# A nanobody on the helical face of an LpdD-like protein

The nanobody covered a mostly helical surface on its target, an LpdD-like chaperone-like domain-containing protein from Paenibacillaceae. Leucines and isoleucines from two helices, a strand and a loop formed a hydrophobic patch there, bordered by charged and polar side chains.

Target sequence: MGTFDDLELKAIRLGLDHLIVITGGAAHVGAASTSFPAANGAIETYTAAVPGHKEHLLTDGLADQISRQLGVTAVVVMGIHYDGLKPEEIEEISRRTERMVDSYIAEIKSANG

Starting nanobody: EVQLVESGGGVVQPGGSLRLSCAASGFFSRFTQLSWVRQAPGKGPEWVSSIPIDLGTTLYADSVKGRFTISRDNSKNTLYLQMNSLRPEDTALYYCAKENPFGDDYYYSSQGTLVTVSS

All structures were predicted, and every outcome reflects a computed assessment of the interface rather than a measurement. Residues are numbered sequentially along each chain, not by an antibody scheme.

At the start, the nanobody's CDR3 loop lay across the hydrophobic patch, around target L58 and I90. CDR1 reached toward target Q65 and E98, while CDR2 sat beside target D60 and D64. Each mutant was made from the best design so far, called the parent, and compared with it.

## CDR2 and CDR1 at the polar border

The first mutant carried D54Y, at a CDR2 aspartate with no steady contact with the target. It scored above the parent, and the change was carried forward. The tyrosine lay against target G61 and D64 and hydrogen-bonded to D64 and Q65, although binder L55 and T57 lost their respective contacts with target Q65 and D60. The ring probably suited the space over the glycine, and removing a negative charge near target D64 may also have helped.

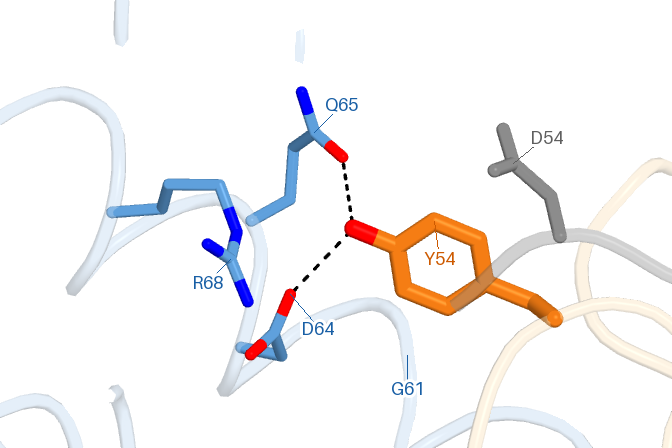
D54Y is shown with the old side chain in gray, the new one in orange, and target G61, D64, Q65 and R68 in blue. In every panel, a dashed line is a polar contact in that particular model; the discussion ignores those that don't recur across predictions.

R30S replaced a CDR1 arginine that rested on target E98, hydrogen-bonded to it through the backbone, and formed a salt bridge with target D102. Predicted affinity fell. Serine kept the backbone bond and added a hydrogen bond to target E98, but this apparently could not replace the packing and charge pairing of a long, basic side chain.

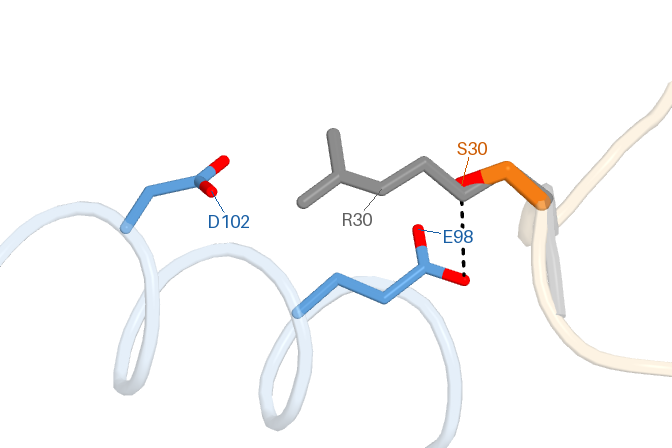
R30S is shown beside target E98 and D102.

## CDR3 and CDR1 around target L57 and L58

In CDR3, F102D changed a phenylalanine nestled among target L58, I80, L85, I90 and I93. The mutant scored far below the parent. It could not be placed reliably on the target, so no new contacts can be described. A carboxylate is costly to strip of water, and this hydrophobic pocket presumably offered nothing in return.

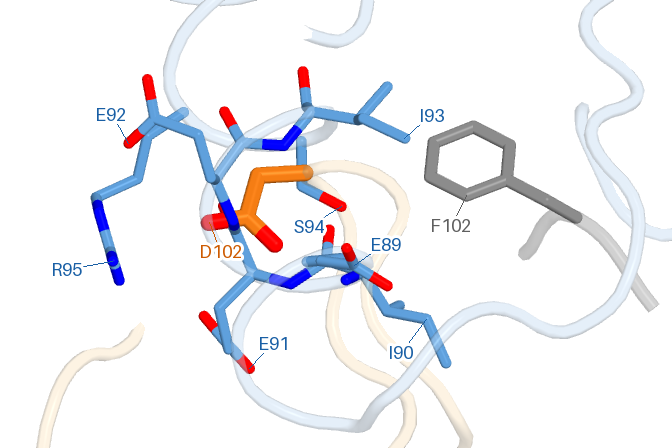
F102D is laid onto the parent's pose, with target residues E89 through R95 drawn.

F31Y added a hydroxyl to a CDR1 ring that contacted target L58, G61, L62 and E98. Predicted affinity was essentially unchanged, and phenylalanine stayed. Tyrosine preserved those contacts and the backbone bond to target E98, and it also hydrogen-bonded to target Q65. That bond may only have repaid the cost of taking both groups away from water.

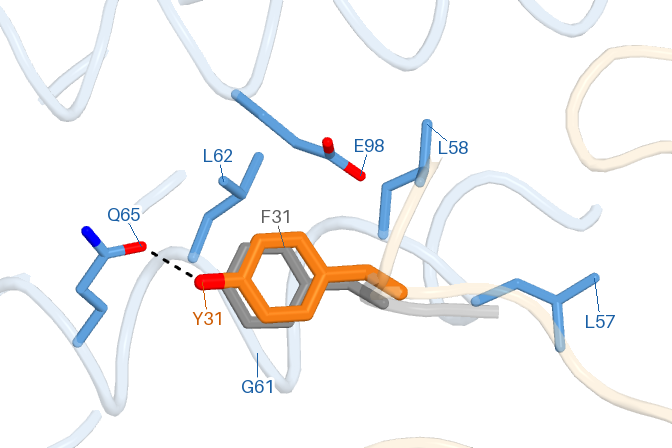
F31Y is shown among target L57, L58, G61, L62, Q65 and E98.

E99D shortened the CDR3 glutamate that formed a salt bridge with target K54. The change was predicted to diminish binding. Aspartate still paired with the lysine and now touched target L57 as well, so the contacts do not explain the loss.

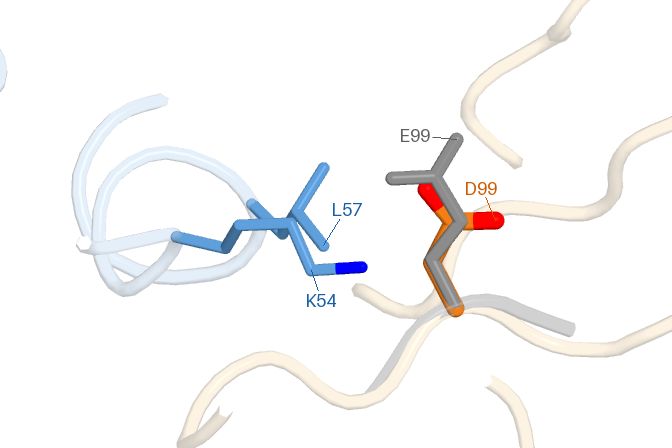
E99D is shown with target K54 and L57.

## Along the helix from target L57 to Q65

P52N replaced a CDR2 proline that had no persistent contact with the target. Predicted affinity rose, and this mutant became the parent. The asparagine only grazed target D60, while binder R30 gained a salt bridge with target E98. With so little direct contact, the benefit may have come from a change in how the loops settled.

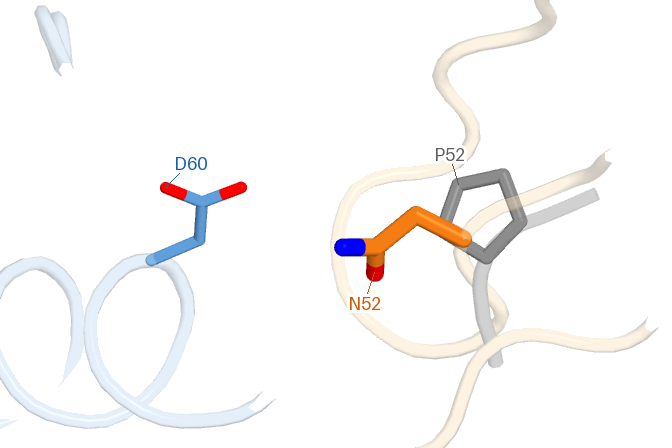
P52N is shown near target D60.

T32G removed the side chain of a CDR1 threonine that also lacked a steady partner on the target. The change was expected to enhance affinity and was kept. The glycine formed a main-chain hydrogen bond with the backbone of target L57. Nearby, binder F27 came to rest on target R95, and binder F31 lost its backbone bond to target E98. Glycine's small size and flexibility probably let the loop approach the helix more closely.

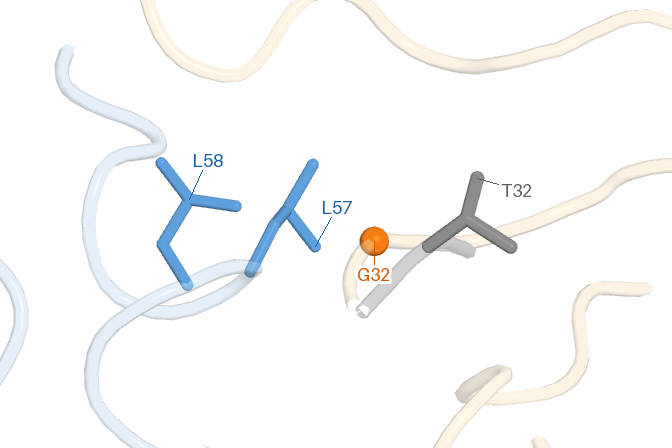
T32G is shown next to target L57 and L58.

F31W enlarged the ring that, in this parent, lay against target L58, G61, L62, Q65 and E98. This mutant scored below the parent. Tryptophan touched the same residues, but binder F27 no longer leaned on target R95. The bulkier indole may have been accommodated at the expense of the surrounding loop.

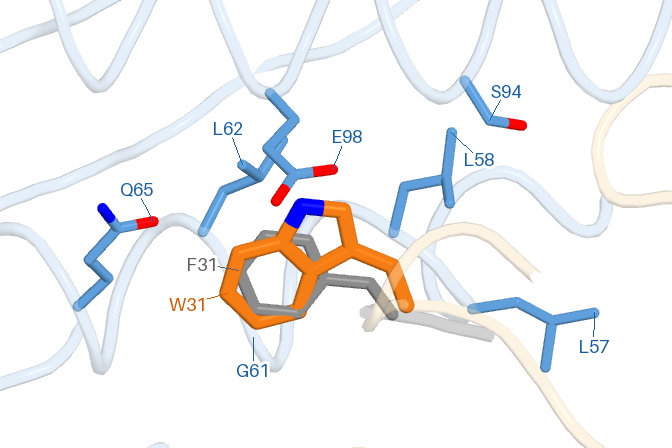
F31W is shown amid target L58, G61, L62, Q65, S94 and E98.

## Along the helix from target P87 to R95

F27M exchanged a CDR1 phenylalanine that met target R95 through both packing and a backbone hydrogen bond. The mutant scored about level with the parent and was not retained. Methionine merely brushed target E91 and R95, and binder S29 lost its hydrogen bond to target E98, suggesting that these peripheral contacts contributed little.

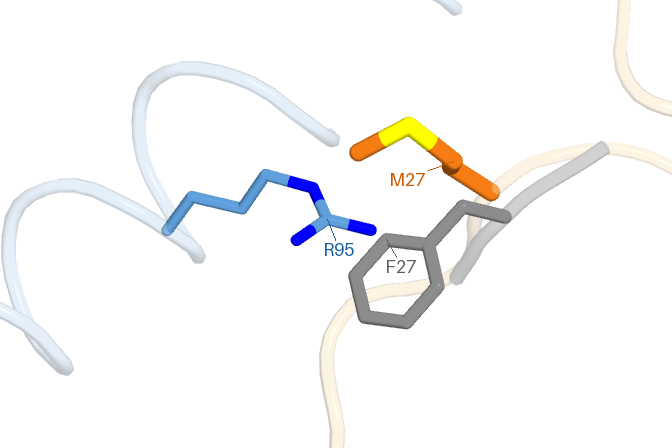
F27M is shown beside target R95.

N100L put leucine in place of a CDR3 asparagine that sat against target I90. Predicted affinity fell sharply. Leucine contacted target P87 and I90 and made a backbone hydrogen bond to target K54, which also gained a salt bridge with binder D105. Binder F102 traded target L85 for E55 and M78, while binder Y107 lost its packing on target I90 and its hydrogen bond to target E91. The disturbance of these neighbors probably outweighed the new contacts.

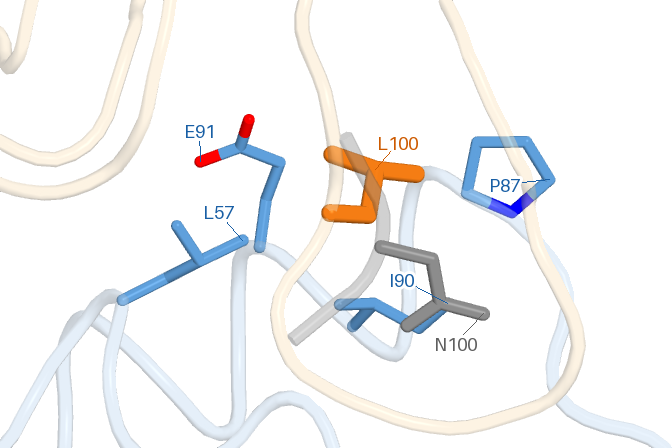
N100L is shown with target L57, P87, I90 and E91.

N100W placed a large aromatic side chain at the same site beside target I90. It scored far below the parent. Tryptophan touched target P87 and I90 and hydrogen-bonded to target E91, but binder F102 again swapped target L85 for E55 and M78. Binder Y107 also came away from target P87, and binder F27 from target R95. Taken together, the two replacements suggest that the small, polar asparagine helped maintain the shape of CDR3.

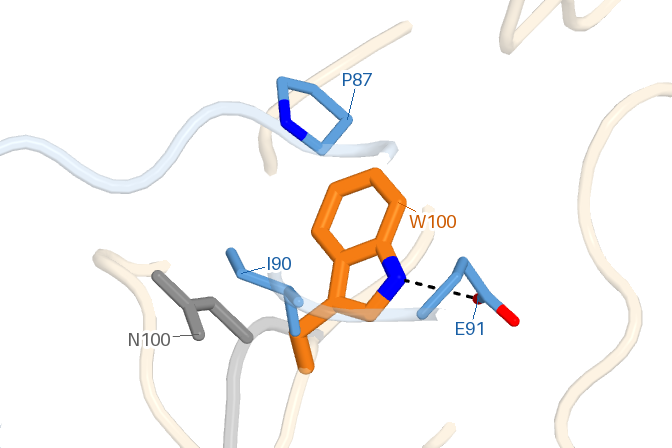
N100W is shown against target P87, I90 and E91.

## The CDR3 tip in the hydrophobic patch

P101V changed a proline that contacted target L57, L58 and I90 and shared a backbone hydrogen bond with target E55. The change was expected to reduce affinity greatly. Valine retained the bond and both leucines but lost target I90, and binder Y107 lost its contacts with target I90 and E91. Hydrophobicity alone seemed insufficient, perhaps because the proline ring also fixed the turn of the loop.

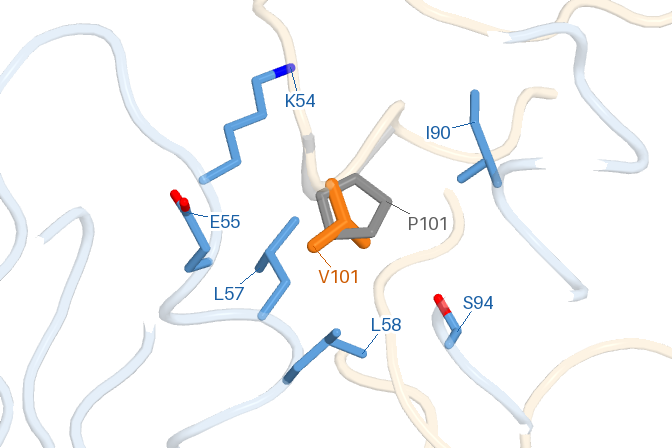
P101V is shown among target K54, E55, L57, L58, I90 and S94.

P101D introduced a charge where that proline met target L57, L58 and I90. Predicted affinity fell steeply. Aspartate kept the backbone bond and the contact with target L58, and it hydrogen-bonded to target S94, but it no longer touched L57 or I90. It probably gave up proline's rigidity while also placing a carboxylate in nonpolar surroundings.

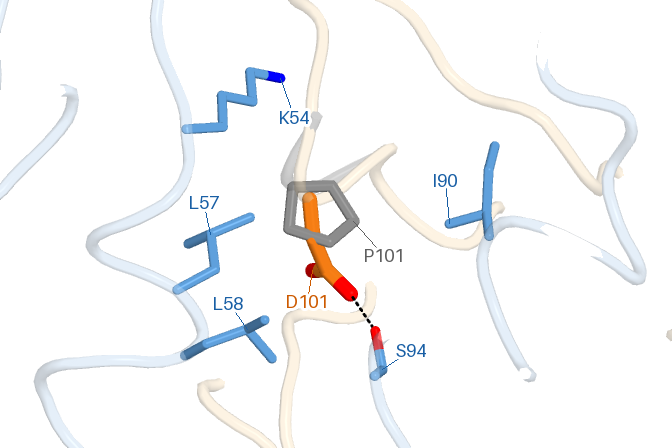
P101D is shown with target K54, L57, L58, I90 and S94.

F102L substituted an aliphatic side chain for the ring lodged among target L58, I80, L85, I90 and I93. Predicted binding was about the same, and the parent stood. Leucine reached all of those residues except L58. Set beside F102D, this suggests that the pocket needed hydrophobic bulk but did not require an aromatic ring.

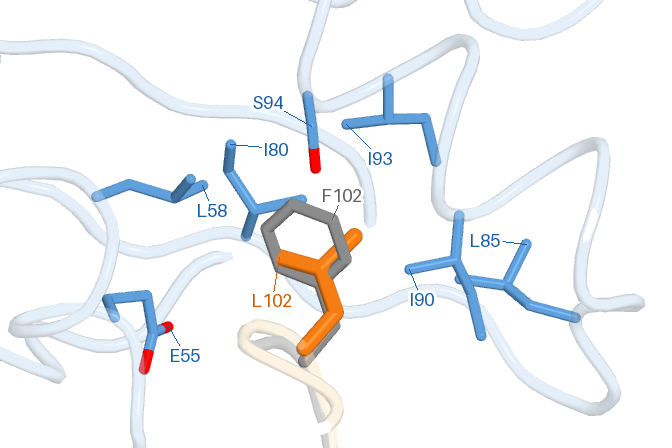
F102L is shown among target L58, I80, L85, I90 and I93.

## The edges of the interface

F28H altered a CDR1 phenylalanine that only skimmed target E91 and R95. The change was predicted to boost binding and was carried forward. Histidine likewise made only glancing contact, with target E91, R95 and E98. Binder S29 switched its hydrogen bond from target E98 to E91, and binder F27 lost its packing against target R95. A more polar ring may have suited this charged edge, though the contacts give no clear explanation.

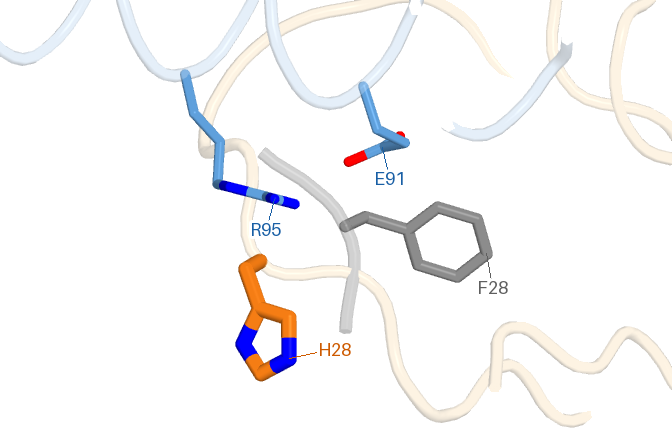
F28H is shown near target E91 and R95.

L55K put a positive charge on CDR2, where leucine lay against target D60 and D64. Predicted affinity held steady, so leucine remained. The lysine hydrogen-bonded to target T45 rather than pairing with either aspartate. Binder F31 gained contact with target Q65, while binder G32 lost its backbone bond to target L57, and these shifts may have roughly cancelled.

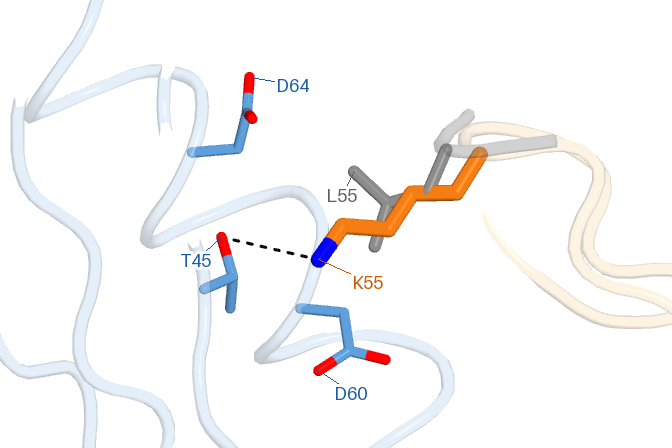
L55K is shown with target T45, D60 and D64.

Y107R replaced a CDR3 tyrosine that covered target P87, I90 and E91 and hydrogen-bonded to that glutamate. The mutant scored far below the parent. Arginine kept only the contact with target I90 and formed no salt bridge with E91, although binder V2 now touched target P87. The tyrosine's flat ring and hydroxyl probably fitted this surface in a way that a flexible, charged chain could not.

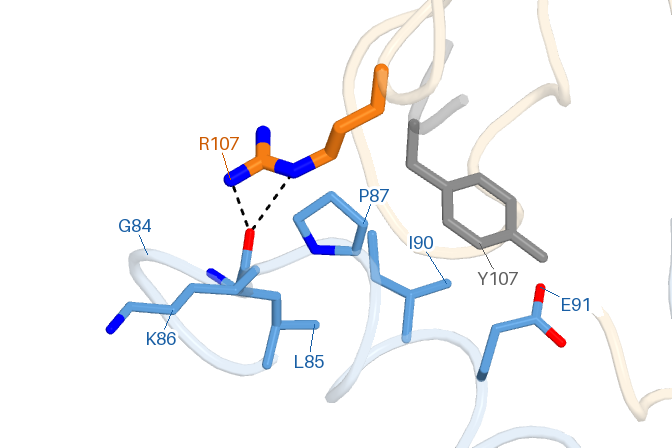
Y107R is shown beside target G84, L85, K86, P87, I90 and E91.

## CDR1 over target G61 and L62

F31I placed a branched aliphatic side chain where the ring contacted target L58, G61, L62 and E98. The change was expected to reduce affinity. Isoleucine lost target G61, kept the others and made a backbone hydrogen bond to target E98. Binder S29 moved its hydrogen bond from target E91 back to E98, and binder Y54 gained contact with target Q65. A flat ring probably covered the helix at the glycine better than isoleucine could.

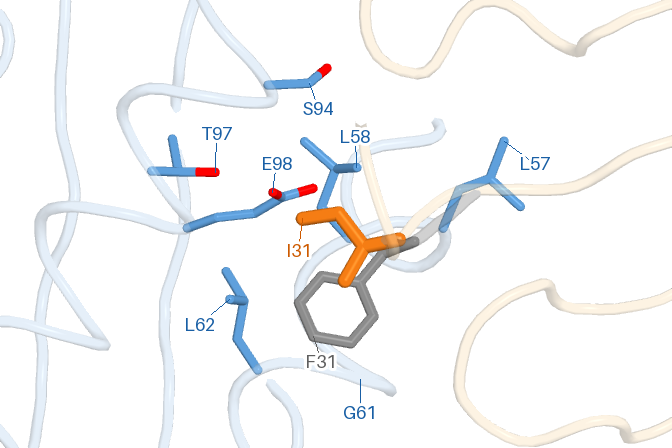
F31I is shown amid target L57, L58, G61, L62, T97 and E98.

F31Y was then made in the current parent, whose phenylalanine still lay on target L58, G61, L62 and E98. The mutant scored on a par with the parent and was not adopted. Tyrosine kept the packing and again hydrogen-bonded to target Q65, while binder R30 lost its own bond to that glutamine. As before, the hydroxyl seemed to be tolerated without offering a net benefit.

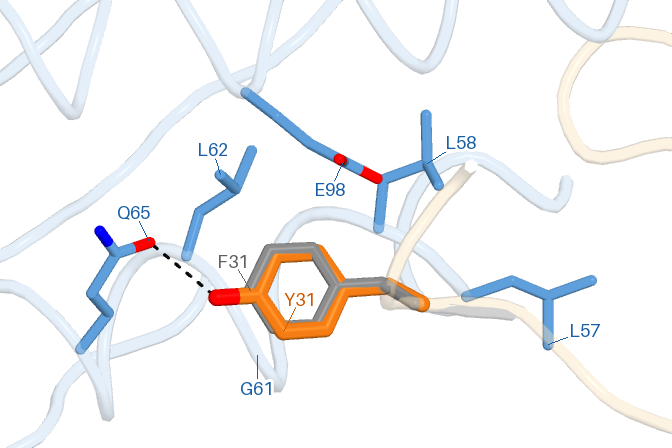
F31Y is shown in this parent with target L57, L58, G61, L62, Q65 and E98.

## The interface as a whole

The best design carried F28H+T32G+P52N+D54Y. It scored far above the starting nanobody, and its interface was predicted with confidence.

Final nanobody: EVQLVESGGGVVQPGGSLRLSCAASGFHSRFGQLSWVRQAPGKGPEWVSSINIYLGTTLYADSVKGRFTISRDNSKNTLYLQMNSLRPEDTALYYCAKENPFGDDYYYSSQGTLVTVSS

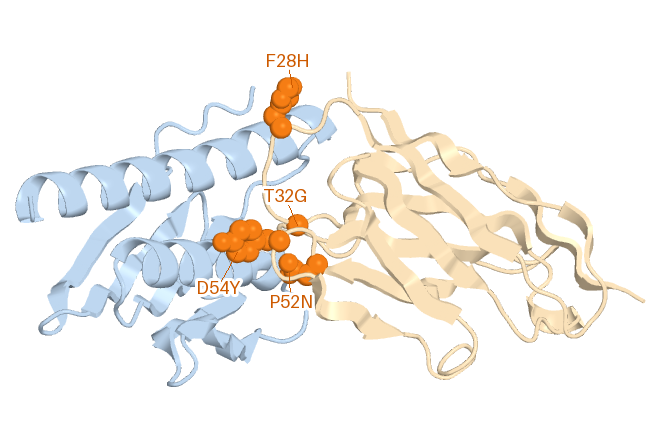
The final complex is shown with the target in pale blue, the binder in pale orange, and the side chains that differ from the start as orange spheres.

The predictions favor a binder anchored by CDR3 in the hydrophobic patch around target L58, I80, L85, I90 and I93. Binder position 102 calls for a sizeable nonpolar side chain, either phenylalanine or leucine, supported by proline at 101, asparagine at 100 and tyrosine at 107. Glutamate is preferred to aspartate at binder position 99, opposite target K54.

In the other loops, the predictions favor arginine at binder position 30, facing target E98 and D102, and phenylalanine or tyrosine at binder position 31. Glycine at 32 appears to let the binder's backbone meet the helix, and tyrosine at 54 covers target G61 and D64. Histidine at binder position 28 and asparagine at 52 are also preferred, for less evident reasons, while 27 and 55 each tolerated the one alternative tried.

The changes to avoid, by the same predictions, are aspartate at binder positions 101 or 102, valine in place of the CDR3 proline, bulky hydrophobic residues at 100, arginine at 107, serine at 30, and tryptophan or isoleucine at 31. An added contact was a poor guide to predicted affinity on this target, especially when it came at the cost of the existing fit of CDR3.